# Nanobody designs against a Pseudomonas tetratricopeptide repeat protein

The target is a tetratricopeptide repeat protein from Pseudomonas.

Target sequence: SCAAGARAQLTFLRQAADLPDSAELKSRLAADAGDDEAAYQLAVQQLARQQYEAALDGLLKLFLRNRGYQDDLPRKTLVQVFDLLGNDHPLVTAYRRKLYQALY

Starting nanobody, numbered sequentially like the target: EVQLQASGGGLVQPGGSLRLSCAASGIIFPDYFLSWYRQAPGKQREVVATIIGGGSTKYQDSVEGRFTISRDMAKNTVYLQMNSLKPEDTAVYFCNALYLRDLSVDYWGQGTQVTVSS

Predicted complex (target, then binder):
């Protein structure tokens, strides 16, 4: 629903407010593509701006590279985004398929 | 119901070896992302090794070449062979099964203590 989506979006906005800005995070990733903290924090900044496809892509790659980052945070965040968008959303369908293909 | 039981921990000298076992019931291994995690005192839990439904494996950089994850379908058991152990490997080790069809569903075994000291 609109109200549930608005509350979830506010959660990402609050998380992003405590994090480095996207420019700093992109600079860190350019210097070290394996910087898991920067990868995750950039995804949160992207979610705060409703850039869902970019965020899902970064979260999937981080999950596959380091599933245990911050006690499985990439996976938990992927689930939160799927719940936010809903099972009928084209991005959810696409990224669930990518996950199955990557895990088999 | 799903149950995971980890065992095989103990005290070992640096350079020694241990094999951890995780007996599972209620799951079919190819449907799960199977992992060993570890947690040292005061530190956040971290993934050490993973084996996926197709059999591919992945390791944390600090253990690659020393640790080997494997599974035995007939015994429904996941193993972690730990060679060339270092004091830095001291931790409680946990097995985890993450359901491939629903990433909100995972199961944890009770931990088994591994202590590496001279």
């Amino acid at each position: 629903s609109c109200a549930a989506g608005a509350r979830a979006q506010l959660t990402f906005l609050r998380q992003a407010a405590d994090l480095p800005d996207s420019a700093e995070l992109k600079s860190r990733l350019a210097a070290d593509a394996g910087d898991d903290e920067a990868a995750y924090q950039l995804a949160v900044q992207q979610l705060a701006r409703q850039q869902y496809e970019a965020a899902l892509d970064g979260l999937l790659k981080l999950f596959l590279r380091n599933r245990g980052y911050q006690d499985d945070l990439p996976r938990k965040t992927l689930v939160q985004v799927f719940d936010l968008l809903g099972n009928d959303h084209p991005l959810v369908t696409a990224y669930r398929r990518k996950l199955y293909q990557a895990l088999y | 119901e799903v149950q995971l039981q980890a065992s095989g921990g103990g005290l070992v000298q640096p350079g020694g070896s241990l094999r951890l076992s995780c007996a599972a019931s209620g799951i079919i291994f190819p449907d799960y992302f199977l992992s060993w995690y570890r947690q040292a005192p005061g530190k956040q839990r971290e993934v050490v090794a993973t084996i996926i439904g197709g059999g591919s494996t992945k390791y944390q950089d600090s253990v690659e070449g020393r640790f080997t994850i494997s599974r035995d379908m007939a015994k429904n058991t996941v193993y972690l062979q730990m060679n060339s152990l270092k004091p830095e490997d001291t931790a409680v080790y946990f097995c985890n099964a993450l359901y491939l069809r629903d990433l909100s569903v995972d199961y944890w075994g009770q931990g088994t203590q591994v202590t590496v000291s001279s």

Every structure and effect described here is a computed prediction, not a measurement.

## Design 1: F33Q

F33Q, in the binder's CDR1, makes the modelled interaction stronger and becomes the running best. The phenylalanine lies against target F63, R67 and L103. Glutamine gives up that packing and hydrogen-bonds to target R67 and the backbone of target L103.

Elsewhere, binder I52 reaches target Y104, binder L98 reaches target L103, and binder K58 bonds to the backbone of target A102. Binder S35 and Y37 lose their bonds to target R67, and binder V47 leaves target G68. The gain could come from the new polar contacts or from replacing a rigid ring with a slimmer side chain.

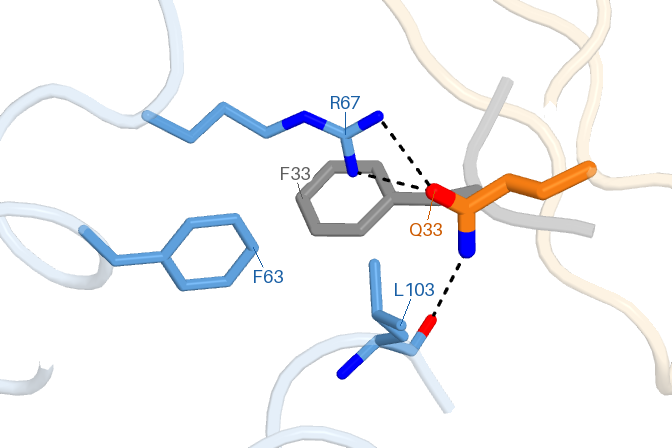
F33Q near target F63, R67 and L103, with the old side chain gray, the new one orange and the target's residues blue. Throughout, dashed lines are the polar contacts of just the one model drawn; only those that persist from model to model count as bonds in the text.

## Design 2: L98F

With L98F in CDR3, the modelled interaction gets weaker, so leucine stays. The leucine touches target R75 and L103, whereas phenylalanine touches target R75 and F63. Binder Q33 also loses its bond to the target L103 backbone and binder I52 leaves target Y104, although binder Y37 regains its bond to target R67. The larger ring may be disturbing the fit around the end of the target chain.

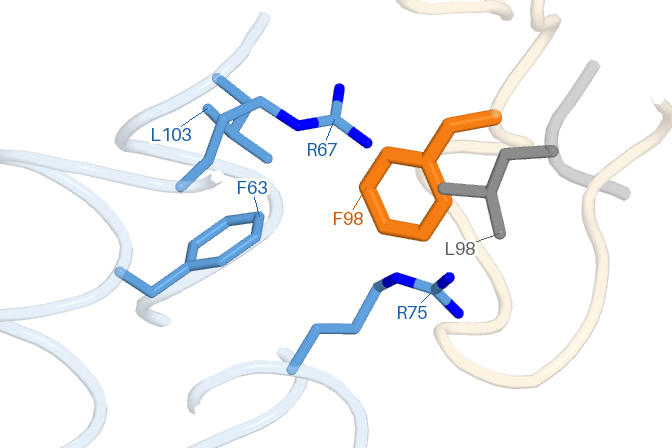
L98F with target F63, R67, R75 and L103.

## Design 3: D106Y

D106Y, also in CDR3, leaves the modelled interaction essentially unchanged and is not kept. The aspartate forms a salt bridge with target R75 but sits near the like charge of target D72. Tyrosine removes both the attraction and the repulsion, and rests against that arginine. These effects may cancel, though the pose also shifts and several other contacts rearrange.

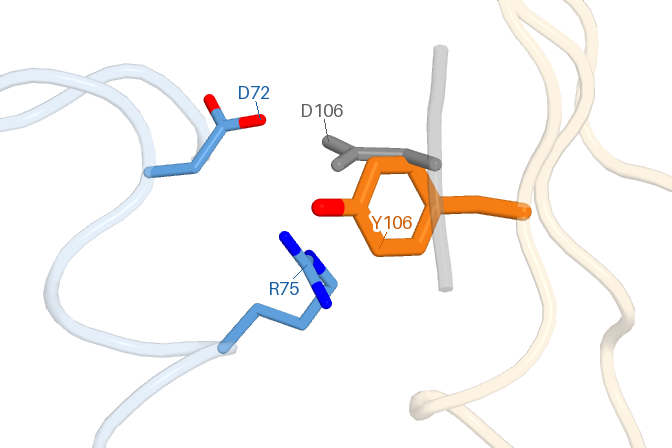
D106Y beside target D72 and R75.

## Design 4: L100I

The CDR3 edit L100I strengthens the modelled interaction, and the running best now carries it along with F33Q. Leucine contacts target Y104 and bonds through its backbone to target Y100. Isoleucine lacks that bond but lies against target Y100, L103 and Y104 together.

Binder S35 and Y37 recover their bonds to target R67, while binder Q33 loses its bond to the target L103 backbone and binder I52 leaves target Y104. Isoleucine is the same size as leucine but branches closer to the backbone, a shape that seems to suit this hydrophobic cluster.

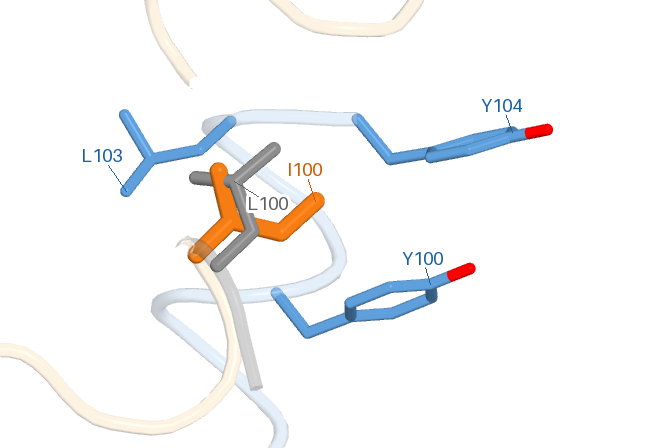
L100I with target Y100, L103 and Y104, the old binder laid onto the new pose.

## Design 5: S35W

S35W in CDR1 gives a weaker modelled interaction and is dropped. Serine hydrogen-bonds to target R67, while tryptophan only presses against it. Binder Q33 loses its hold on the same arginine, and binder I52 comes away from target L103. The large indole probably crowds the polar groups gathered around target R67.

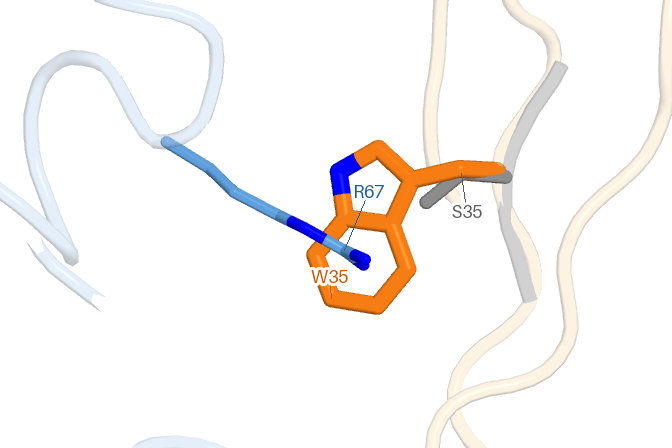
S35W next to target R67.

## Design 6: S104V

The modelled interaction weakens with S104V in CDR3, and serine is retained. Both side chains touch target V79, so the extra hydrophobic bulk finds no new partner. Binder R101 loses a hydrogen bond to target Y100, while the backbone of binder D102 gains one to target R96. This suggests a small adjustment of the loop, but the contacts do not clearly explain the loss.

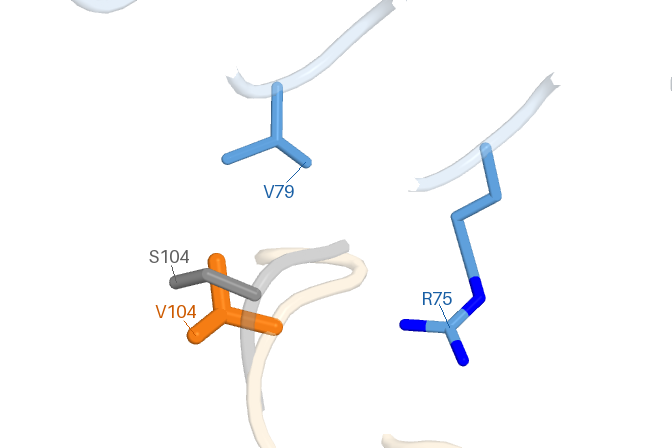
S104V with target R75 and V79.

## Design 7: P30F

P30F, in CDR1, weakens the modelled interaction and is not carried forward. Proline only grazes target Y104. Phenylalanine makes fuller contact, and binder D31 and R101 both gain hydrogen bonds to that tyrosine. These additions do not account for the result. One possibility is that proline's rigidity helps to shape CDR1.

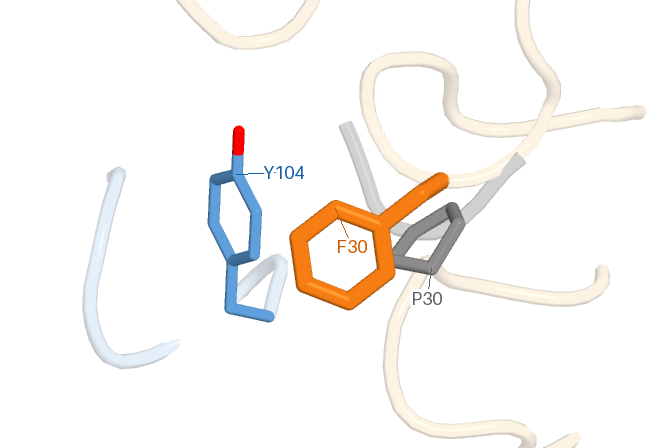
P30F alongside target Y104.

## Design 8: I52V

I52V in CDR2 makes no appreciable difference to the modelled interaction, so the running best stands. Isoleucine touches target L103, and valine touches both target L103 and Y104. Either branched hydrophobic side chain appears adequate here, and the extra contact brings no evident benefit.

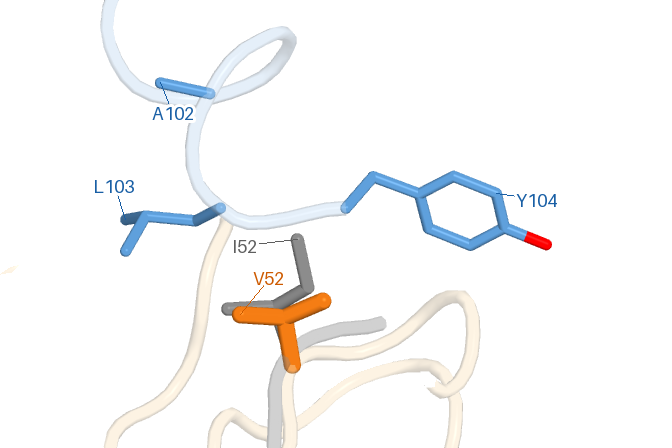
I52V near target A102, L103 and Y104.

## Design 9: R101K

After R101K in CDR3, the modelled interaction is much the same, and arginine stays. Arginine both lies against target Y100 and hydrogen-bonds to it. Lysine keeps the packing and the positive charge but loses the bond, which therefore seems to contribute little.

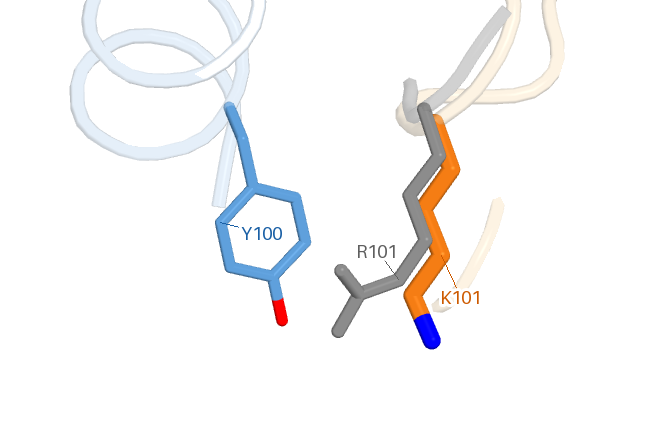
R101K beside target Y100.

## Design 10: L103I

L103I in the binder's CDR3 yields a stronger modelled interaction and joins F33Q and L100I in the running best. Leucine contacts target R75 and L99, with a backbone hydrogen bond to target R75. Isoleucine keeps all of this and also reaches target L78, V79 and F82.

Binder I52 regains target Y104 as well, while binder Q33 stops packing against target R67. The likely source of the gain is a closer fit among the target's nonpolar helical residues, achieved with no increase in side-chain size.

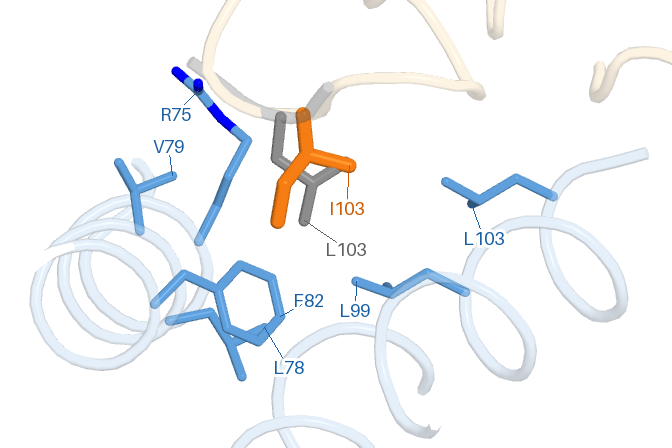
Binder L103I among target R75, L78, V79, F82, L99 and L103.

## Design 11: Q33L

The modelled interaction holds level with Q33L in CDR1, and glutamine remains. Leucine trades the hydrogen bond to target R67 for packing against target R67 and L103, and binder I100 loses touch with target Y104. A polar side chain is evidently not required here. Since glutamine outperforms phenylalanine in design 1 and leucine now matches glutamine, moderate size and flexibility may matter more than polarity.

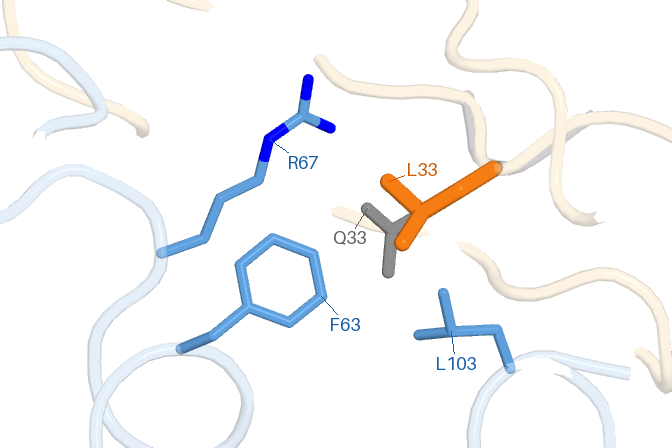
Q33L with target F63, R67 and L103.

## Design 12: D106T

D106T in CDR3 has no clear effect on the modelled interaction and is set aside. Threonine touches target R75, giving up the salt bridge but escaping the repulsion from target D72. As with tyrosine in design 3, a neutral residue does about as well as aspartate, plausibly because the position lies near target charges of both signs.

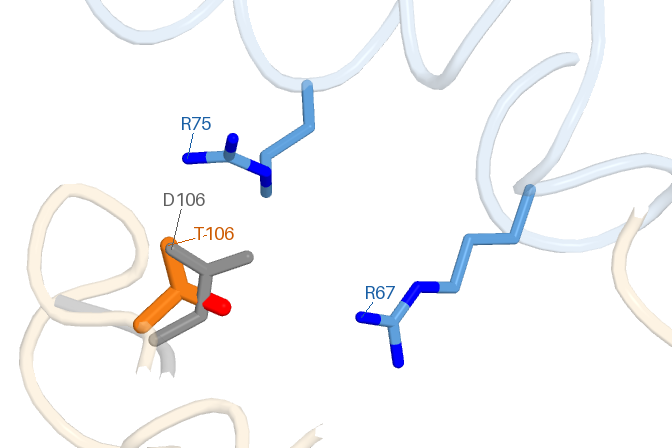
D106T near target R67 and R75.

## Design 13: F29L

With F29L in CDR1, the modelled interaction stays about where it is, and the edit is not adopted. Neither side chain makes a consistent contact with the target, which fits the lack of an effect.

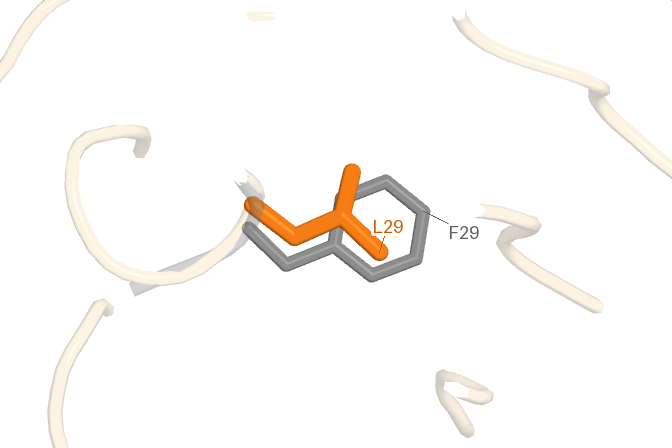
F29L, with no target residue close enough to be drawn.

## Design 14: I103F

I103F in the binder's CDR3 makes the modelled interaction much weaker, so isoleucine stays. Phenylalanine keeps the backbone bond to target R75 and the packing against target R75 and L99. However, it loses target L78, V79 and F82, and touches target L103 instead.

Binder I52 also leaves target Y104 and binder L98 leaves target F63. A new salt bridge from binder D102 to target R96 does not compensate. The ring is probably too large or too flat for the space isoleucine fills, so hydrophobicity alone is not enough.

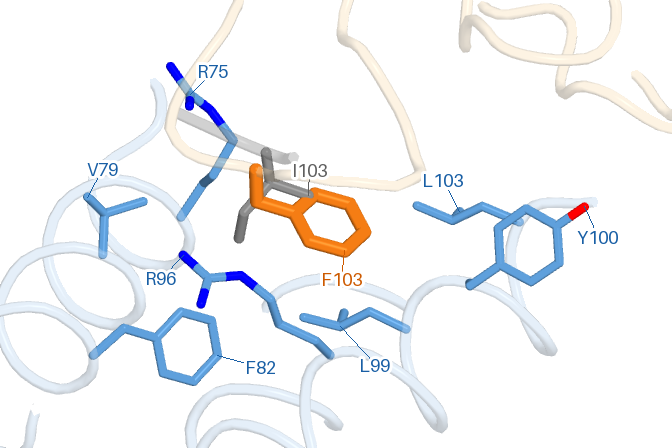
Binder I103F among target R75, V79, F82, R96, L99, Y100 and L103.

## Design 15: S104Y

A far weaker modelled interaction follows from S104Y in CDR3, and the edit is discarded. Like serine, the tyrosine touches target V79, and it adds packing and a hydrogen bond with target D83. The contacts alone would not suggest a loss. Taken with valine in design 6, the result points to a preference for a small side chain, perhaps so that the neighbouring binder I103 can seat properly.

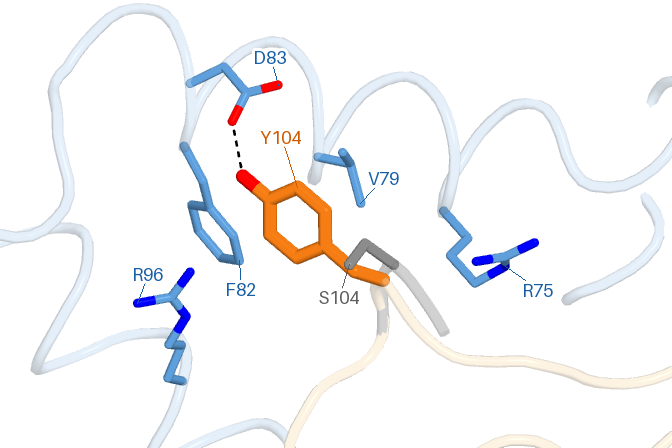
Binder S104Y with target R75, V79, F82, D83 and R96.

## Design 16: I52V

I52V in CDR2, now on a running best that includes L103I, again leaves the modelled interaction about the same and is not kept. This time isoleucine touches target L103 and Y104, and valine touches only the tyrosine. Valine thus gains a contact in design 8 and loses one here without consequence, suggesting some slack at this position.

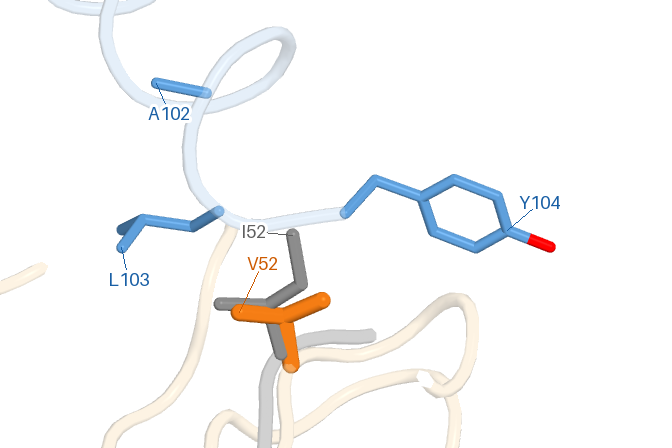
I52V beside target A102, L103 and Y104.

## Design 17: I100F

I100F in CDR3 results in a weaker modelled interaction, and the running best keeps isoleucine. Both residues contact target Y100, L103 and Y104, so a change of partners cannot explain the drop. Isoleucine does better here than either leucine or phenylalanine, which suggests that its particular shape matters more than aromatic pairing with the two tyrosines.

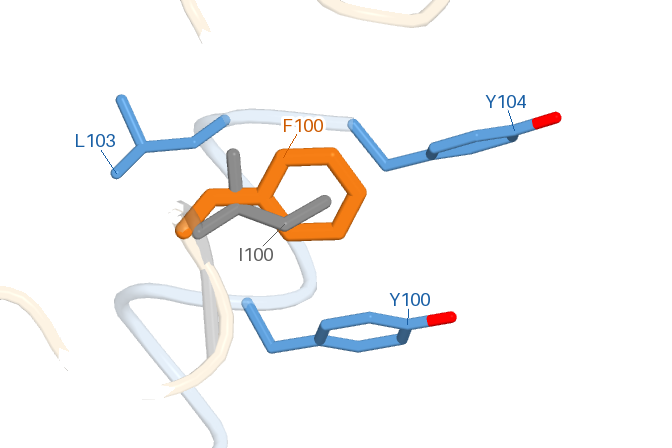
I100F with target Y100, L103 and Y104.

## Design 18: N96D

N96D in CDR3 neither strengthens nor weakens the modelled interaction appreciably, so asparagine stays. Its hydrogen bond to target R67 becomes a salt bridge, and binder D106 forms another to the same arginine, while binder S35 loses its bond there. The attraction may be offset by that loss and by the cost of removing water from a charged group.

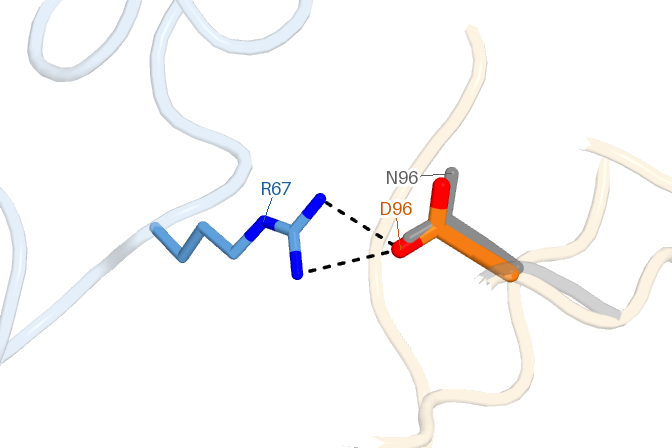
N96D next to target R67.

## The overall best design

The overall best is design 10, which carries F33Q, L100I and L103I. Its modelled interaction is much stronger than that of the starting nanobody, and the interface is predicted with confidence.

Final sequence: EVQLQASGGGLVQPGGSLRLSCAASGIIFPDYQLSWYRQAPGKQREVVATIIGGGSTKYQDSVEGRFTISRDMAKNTVYLQMNSLKPEDTAVYFCNALYIRDISVDYWGQGTQVTVSS

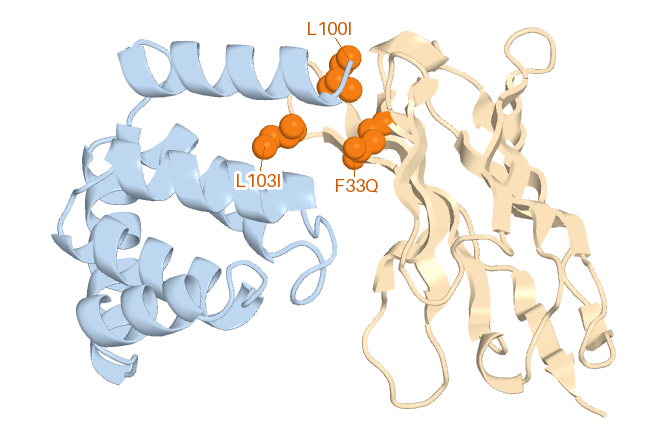
The whole final complex, with the target pale blue, the binder pale orange and the side chains that differ from the start as orange spheres.

## What this target wants from a binder

The predictions favor branched aliphatic side chains in CDR3. Isoleucine at binder position 103 fits against target R75, L78, V79, F82 and L99, and isoleucine at binder position 100 covers target Y100, L103 and Y104. Leucine at binder position 98 lies against target F63, R67 and R75. In CDR2, binder position 52 accepts isoleucine or valine, while the backbones of binder G53 and G54 bond to those of target L103 and Y104.

Around target R67, the predictions favor modestly sized side chains that leave room for hydrogen bonds. Binder Q33, S35, Y37 and N96 supply these bonds, with leucine tolerated at 33 and aspartate at 96. In the framework, binder Y37 also bonds to target D72 and binder R45 pairs with target D71, though neither is tested by an edit. Binder positions 29, 101 and 106 tolerate the replacements tried.

The main thing to avoid is added bulk. Aromatic replacements at binder positions 30, 35, 98, 100, 103 and 104 all weaken the modelled interaction, most severely at 103 and 104, and even valine does worse than serine at 104. Extra hydrogen bonds or salt bridges do not reliably help, and the predictions favor a close fit from compact side chains.